How does a small antibody domain grip a surface that is oily in one place and charged in the next? This site, on an ATP-dependent DNA ligase family profile domain-containing protein from Micrococcaceae, sets aromatic and aliphatic side chains beside a polar, positively charged loop. A binder has to cover the former while replacing the hydrogen bonds that the latter makes with water.

The target sequence is: MKWDGFRTVCLVGTGGVSLMSRQNKDLGRYFPDLVVAAAEQIPPGCVVDGEAVIWSGGRLDFDALQRRLVTSKAALPALVRELPASFVAFDVLAVAGHDTRMVPLSERRALLEELARDWSAPLTSPP

The starting binder, a nanobody, is: EVQLVESGGGLVQAGGSLRLSCVASGIDISDDWLAWYRQPPGNERDWVATIYYERKSYADSVKGRFTVSRDNAKNTLYLQMNSLEPEDTATYYCWDADWQIWGQGTLVTVSS

Structure prediction before any mutation:
Amino acid sequence: MKWDGFRTVCLVGTGGVSLMSRQNKDLGRYFPDLVVAAAEQIPPGCVVDGEAVIWSGGRLDFDALQRRLVTSKAALPALVRELPASFVAFDVLAVAGHDTRMVPLSERRALLEELARDWSAPLTSPP
Amino acid sequence: EVQLVESGGGLVQAGGSLRLSCVASGIDISDDWLAWYRQPPGNERDWVATIYYERKSYADSVKGRFTVSRDNAKNTLYLQMNSLEPEDTATYYCWDADWQIWGQGTLVTVSS
Repeated sequence: MKWDGFRTVCLVGTGGVSLMSRQNKDLGRYFPDLVVAAAEQIPPGCVVDGEAVIWSGGRLDFDALQRRLVTSKAALPALVRELPASFVAFDVLAVAGHDTRMVPLSERRALLEELARDWSAPLTSPP
Repeated sequence: EVQLVESGGGLVQAGGSLRLSCVASGIDISDDWLAWYRQPPGNERDWVATIYYERKSYADSVKGRFTVSRDNAKNTLYLQMNSLEPEDTATYYCWDADWQIWGQGTLVTVSS
């Protein structure tokens, strides 16, 4: 499934959660809702590859995501409440502190499905 | 060595047009979330336009007058500005969300 979202890597450590662009730049200030959710639902030692998206009206909303990325610090909390984000996971790059990138894709997918079994919004992992 | 450089600003009469360019060096912007911002004199930076692949979005104040585009072969982001008004006077900046970097800006002055 193709998502119109902003590609991000979620790193969960004992010191907190980092949401990183593909170029390793911190996106956490744009998605405090996702940082909180990841801290609550993803165990430390995991690195999850996915996209930040916004659902509106039952579909992916490019303009809402764009607004999130350009909103001032002062206006951001209201926007988070109005147009909450989701994290759509499609791969796992580390589990329990161990790099999984050399693991076959089918096994990484099974690990992701196990990790995501009890997730609730805003975390999702489509089939 | 990694930078975005805007050009094409200048003085233009109201009703005129300008095309701004933002050339990236040291990075490849082909798949990046790219935007234009502007900072009017004495004010904060305001968002103007965004492009991500084939998707484009604009601030209400510029819809129908400005068009964002890019040429991946030239590693360049563009802003075509038509029907310019004095309120469009600002320093225009390009921004790459994936790299979290800004250009240095190009000044556009629109006279009556």

All structures and binding outcomes here are computed rather than measured. Numbering runs sequentially along each chain and follows no antibody scheme. Every substitution is in the binder, and each mutant is made from and compared with the running best, initially the starting design.

Could you tell me whether Asp98→Phe with Gln100→Arg improves affinity? No, predicted affinity drops sharply. In the binder's CDR3 loop, Asp98 forms a salt bridge with target Arg22, rests against target Phe6 and hydrogen-bonds through its backbone to target Ser21, while Gln100 lies against target Lys25. The mutant cannot be placed reliably on the target, so its contacts are unknown. Removing an acid and adding a base plausibly suits this positive loop poorly.

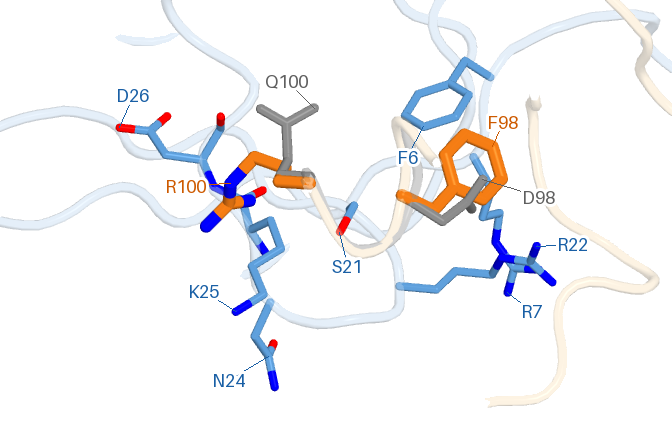
Asp98→Phe and Gln100→Arg are overlaid on the earlier pose near target Phe6, Arg22 and Lys25, with old side chains gray, new ones orange and target residues blue. Dashes in these pictures mark polar contacts in a single prediction; the text goes by what most predictions agree on, which may be fewer bonds.

Any binding penalty from Thr50→Ala with Arg55→Trp? Yes, a large predicted penalty. In CDR2, Thr50 hydrogen-bonds to target Gln66, and Arg55 pairs with target Asp4 while leaning on target Phe62. No dependable model of the new complex emerges, but alanine lacks the hydroxyl and tryptophan the charge that those polar contacts need.

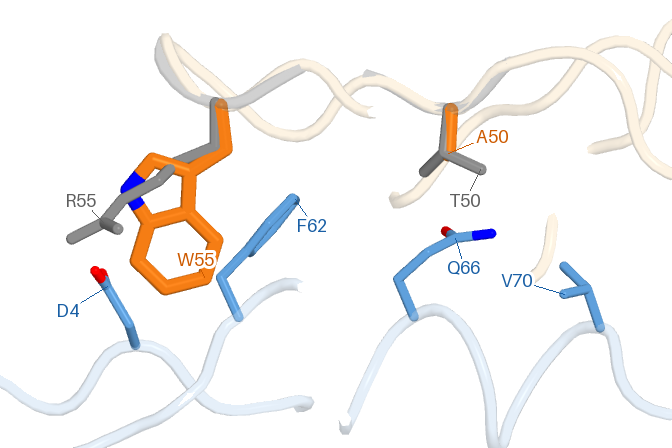
Thr50→Ala and Arg55→Trp are overlaid on the earlier pose beside target Asp4, Phe62 and Gln66.

Is the combination of Tyr52→Phe, Asp98→Ala and Gln100→Arg affinity-enhancing, affinity-reducing or affinity-neutral? Strongly affinity-reducing, by prediction. Phenylalanine lacks the hydroxyl with which Tyr52, in CDR2, bonds to the backbone of target Gly5, and alanine cannot pair with target Arg22. The new geometry is uncertain. Both a large and a small nonpolar residue at 98 now fare badly, though each comes with Arg100, so the blame cannot be divided.

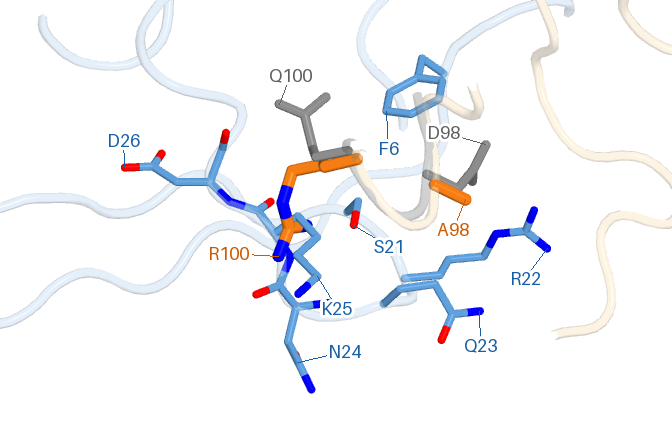
Asp98→Ala and Gln100→Arg are overlaid on the earlier pose near target Ser21, Arg22 and Lys25.

Given Asp31→Arg and Asp98→Glu, would the binder hold the target more firmly? Yes, it is predicted to hold more firmly, and this mutant becomes the running best. Glu98 keeps the contacts of aspartate and, being one carbon longer, also lies along target Arg22 and bonds to its backbone. In CDR1, Arg31 retains a backbone hydrogen bond to target Arg22 but brings a like charge close. Binder Asp32 loses its salt bridge to that arginine, while binder Gln100 gains a hydrogen bond and packing with target Tyr30. Glutamate's reach looks the likelier benefit, although neither substitution is tested alone.

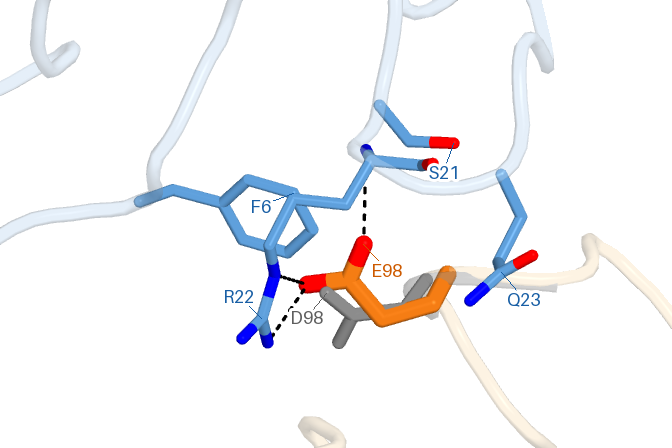
Asp98→Glu is shown with target Phe6, Ser21, Arg22 and Gln23.

May I ask whether Arg31→Asp with Trp99→Tyr improves affinity? No, computed affinity drops. Tyr99, in CDR3, stays against target Gln23 and adds a hydrogen bond to it. Asp31 only grazes target Arg22, but binder Asp32 regains its salt bridge there. Elsewhere, binder Tyr52 gains a bond to the backbone of target Gly5, and binder Gln100 loses its packing with target Tyr30. These mixed changes do not readily explain the drop.

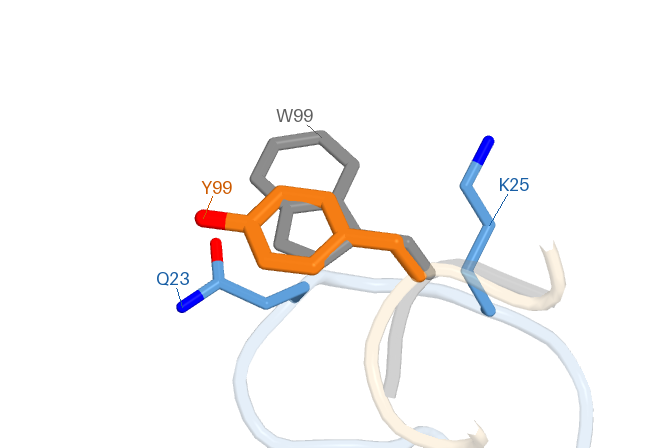
Trp99→Tyr is shown beside target Gln23 and Lys25.

Is there a binding penalty for Tyr52→Asp, Glu54→Gln and Arg55→Ile together? Yes, the predicted penalty is heavy. In the running best, Tyr52 and Glu54 touch target Trp3, Tyr52 and Arg55 touch target Phe62, and Arg55 pairs with target Asp4. The mutant has no trustworthy placement. Trading a ring for an acid, while removing the positive partner of target Asp4, probably leaves CDR2 mismatched to this aromatic and acidic patch.

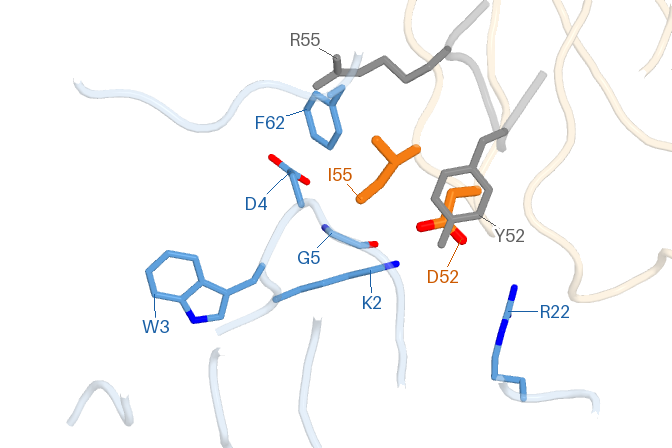
Tyr52→Asp and Arg55→Ile are shown with target Trp3, Asp4 and Phe62.

How would you categorise Tyr53→Gly with Trp99→Tyr: enhancing, reducing or neutral? Affinity-reducing, as modelled. Glycine gives up the contact that Tyr53, in CDR2, makes with target Trp3, while Tyr99 again touches and hydrogen-bonds to target Gln23. Both mutants carrying Tyr99 lose ground, which suggests that tryptophan's broader ring is worth more here than an extra hydrogen bond.

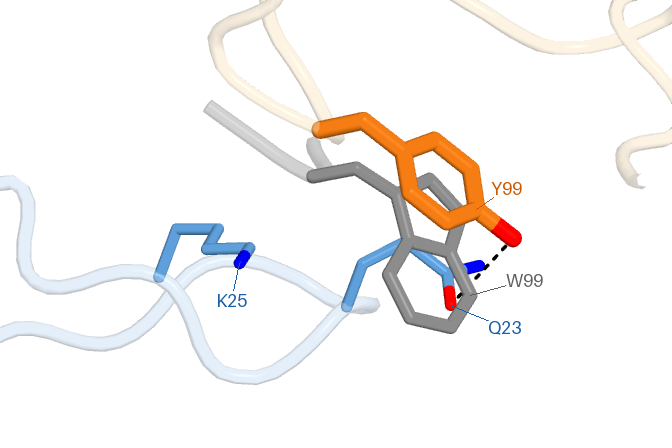
Trp99→Tyr is drawn with target Gln23 and Lys25.

With Tyr52→Pro, Tyr53→Val and Glu98→Leu, would the grip be firmer? No, it is expected to be far less firm. Both tyrosine rings that meet target Trp3 disappear, and leucine cannot reproduce the salt bridge or side-chain hydrogen bond between Glu98 and target Arg22. Proline may also distort CDR2. Without a credible bound structure, these remain possible causes only.

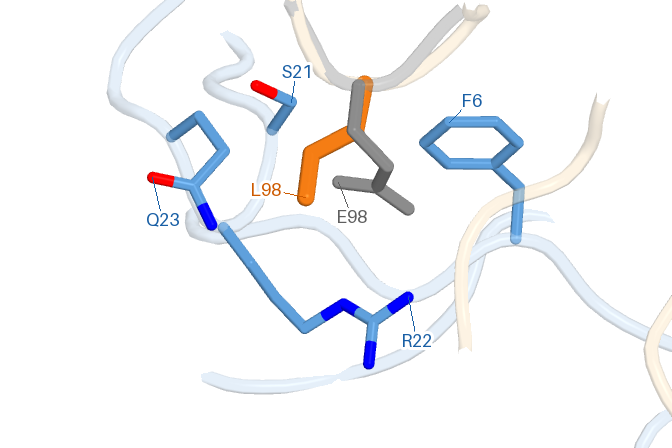
Glu98→Leu is overlaid on the earlier pose among target Phe6, Ser21, Arg22 and Gln23.

Would you kindly say whether Asp32→Glu, Tyr53→Ile and Ala97→Asn improve affinity? No, predicted affinity falls steeply. Beforehand, Asp32 hardly reaches target Arg22, Tyr53 meets target Trp3, and Ala97 in CDR3 sits against target Phe6. The new contacts cannot be established, but a larger, polar asparagine may fit badly where a methyl group meets an aromatic ring.

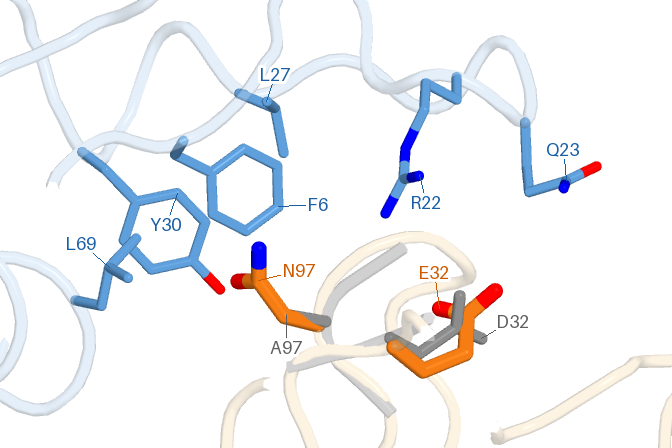
Ala97→Asn and Asp32→Glu are overlaid on the earlier pose near target Phe6, Arg22 and Tyr30.

Any cost to binding from Arg31→Tyr, Thr50→Asn and Arg55→Tyr? Yes, a large computed cost. Tyr31 removes the like charge beside target Arg22, but Tyr55 cannot form a salt bridge with target Asp4, and Asn50 may not reproduce threonine's hydrogen bond to target Gln66. How this mutant sits is unresolved, as it is for the earlier mutant that alters both 50 and 55.

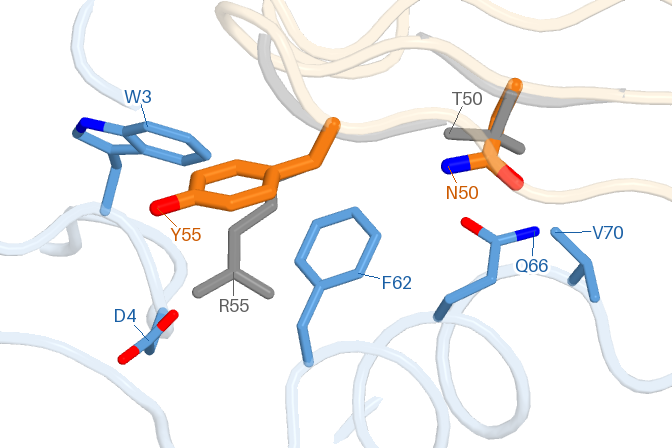
Arg55→Tyr and Thr50→Asn are overlaid on the earlier pose beside target Asp4, Phe62 and Gln66.

Does Trp33→Tyr with Thr50→His count as enhancing, reducing or neutral? Strongly affinity-reducing in the prediction. Trp33, in CDR1, spans the largely hydrophobic patch of target Phe6, Phe62, Leu65, Gln66 and Leu69, and Thr50 bonds to that same glutamine. Tyrosine would cover less of the patch and histidine might crowd its edge, though there is no reliable complex in which to check either idea.

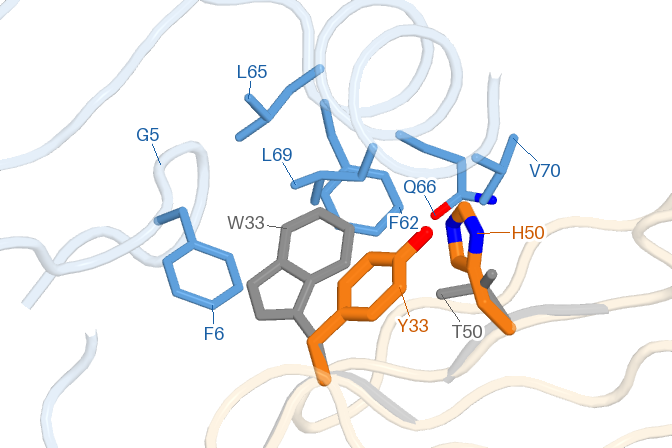
Trp33→Tyr and Thr50→His are overlaid on the earlier pose against target Phe6, Phe62, Leu65, Gln66 and Leu69.

Would a binder carrying Asp32→Tyr and Tyr53→Leu hold on more firmly? No, much less firmly, according to the prediction. Asp32 has only a glancing contact with target Arg22, and Tyr53 lies against target Trp3. The mutant's position is too uncertain to read. Even a loosely engaged acid may help offset the target loop's positive charge, and a bulky ring in its place may be hard to accommodate.

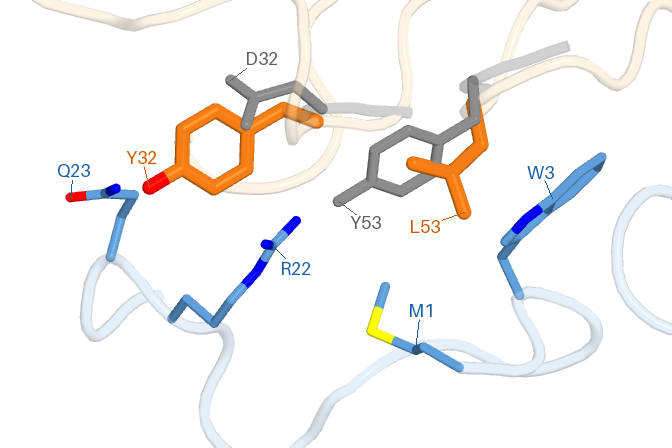
Asp32→Tyr and Tyr53→Leu are overlaid on the earlier pose near target Trp3, Arg22 and Gln23.

Can you tell me whether Tyr52→Phe, Tyr53→Leu and Glu98→Asp improve affinity? No, modelled affinity drops greatly. The substitutions remove a hydroxyl and a ring near target Trp3 and shorten the acid that reaches target Arg22. No convincing arrangement is found for the mutant. Since the starting design accommodates Asp98, and Phe52 keeps its ring, the old contacts do not fully explain so large a loss.

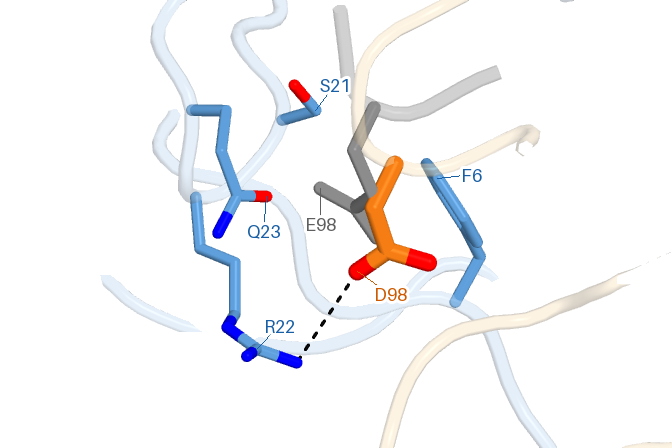
Glu98→Asp is shown with target Phe6, Ser21, Arg22 and Gln23.

Any binding penalty from Arg31→Asp, Tyr53→Gly and Glu54→Asp? None; the prediction is a large bonus, and this mutant becomes the running best. Asp31 keeps the backbone bond to target Arg22 without the like charge, and binder Asp32 recovers its salt bridge there and bonds to target Gln23. Gly53 and Asp54 let go of target Trp3 and make no lasting contact. Binder Trp33 gains a hydrogen bond to target Gln66 but leaves target Leu69, while the binder's framework Trp47 parts from target Gln66 and Val70.

Better charge matching and a less bulky CDR2 may let the binder settle differently. Asp31 and Gly53 each appear earlier in a losing mutant with Tyr99, which adds to the suspicion of that tyrosine, but none of these three substitutions can take sole credit.

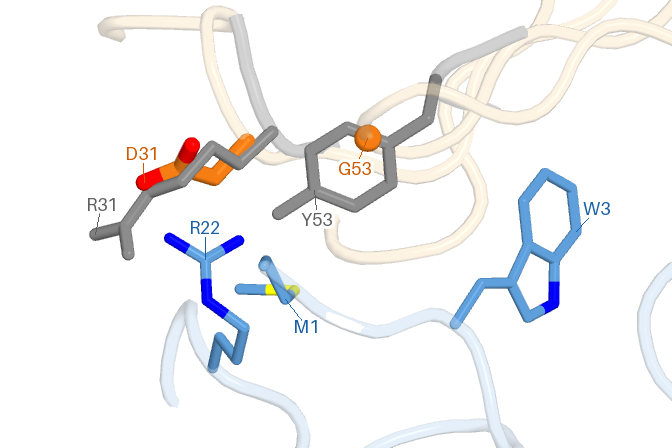
Arg31→Asp and Tyr53→Gly are shown with target Met1, Trp3 and Arg22.

Which category fits Asp31→Gln with Arg55→Met: enhancing, reducing or neutral? Affinity-reducing, as computed. Gln31 keeps the backbone bond to target Arg22. Met55 rests on target Phe62 as does Arg55, which in this running best no longer pairs with target Asp4. Binder Ala97 gains contact with target Phe6, and binder Gln100 loses a bond to the backbone of target Leu69. The direct contacts explain little, so longer-range charge effects may matter.

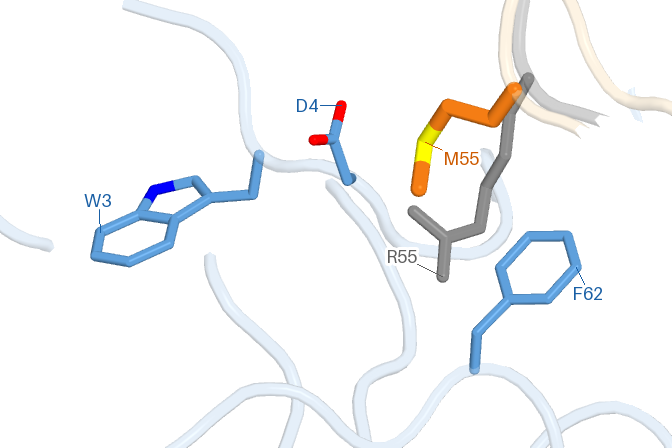
Arg55→Met is shown beside target Trp3, Asp4 and Phe62.

If the binder carried Asp32→Gly and Ile51→Ala, would its hold be firmer? No, its predicted hold is less firm. Glycine forfeits the salt bridge to target Arg22 and the hydrogen bond and packing with target Gln23. Small gains elsewhere, such as binder Trp33 meeting target Leu69 again, apparently do not compensate. Position 51, in CDR2, has no persistent target contact either way, although shrinking it could disturb the binder's own packing.

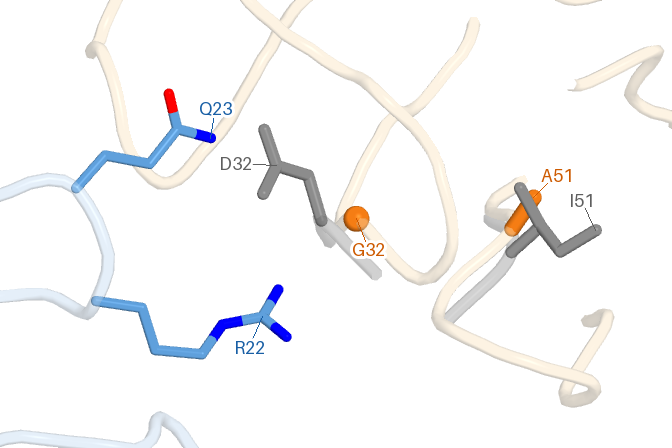
Asp32→Gly and Ile51→Ala are shown with target Arg22 and Gln23.

The best design overall is the mutant made by Arg31→Asp, Tyr53→Gly and Glu54→Asp. Because position 31 returns to its original residue, it differs from the start by Tyr53→Gly, Glu54→Asp and Asp98→Glu. It is predicted to bind far better than the start, with moderate confidence in the modelled interface.

Its sequence is: EVQLVESGGGLVQAGGSLRLSCVASGIDISDDWLAWYRQPPGNERDWVATIYGDRKSYADSVKGRFTVSRDNAKNTLYLQMNSLEPEDTATYYCWDAEWQIWGQGTLVTVSS

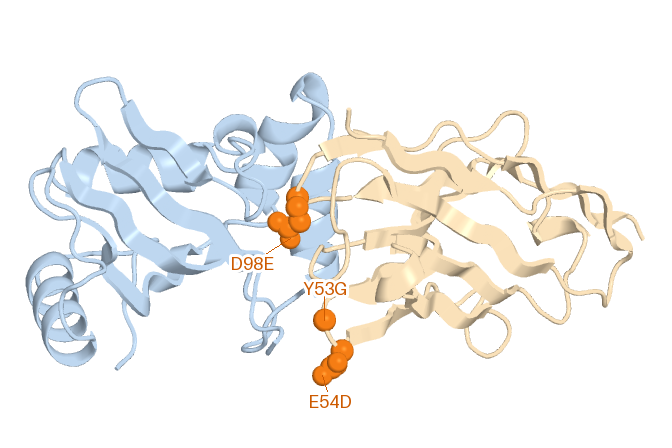
The whole final complex is shown with the target pale blue, the binder pale orange and the side chains that differ from the start as orange spheres.

What, then, does this target want from a binder? At its positive loop, the predictions favor acids: binder Asp32 to pair with target Arg22, Asp31 alongside, and the longer Glu98 to reach that arginine's backbone. They favor broad rings at binder Trp33, over target Phe6, Phe62 and Leu65, and at binder Trp99, against target Gln23 and Lys25. The favored design also keeps Tyr37 and Thr50 bonding to target Gln66, Trp95 covering target Leu69 and Val70, Tyr52 meeting target Trp3 and Gly5, Arg55 on target Phe62, and Gln100 bonding to target Tyr30.

Glycine at 53 with aspartate at 54 suits the best design, whereas every mutant with a branched aliphatic residue at 53 fares badly. The predictions also disfavor mutants that remove the acid at 32 or 98, put arginine at 100, shrink Trp33 or Trp99, or replace Thr50, Tyr52 or Arg55. Since the substitutions always come in groups, each of these preferences is an inference from combinations.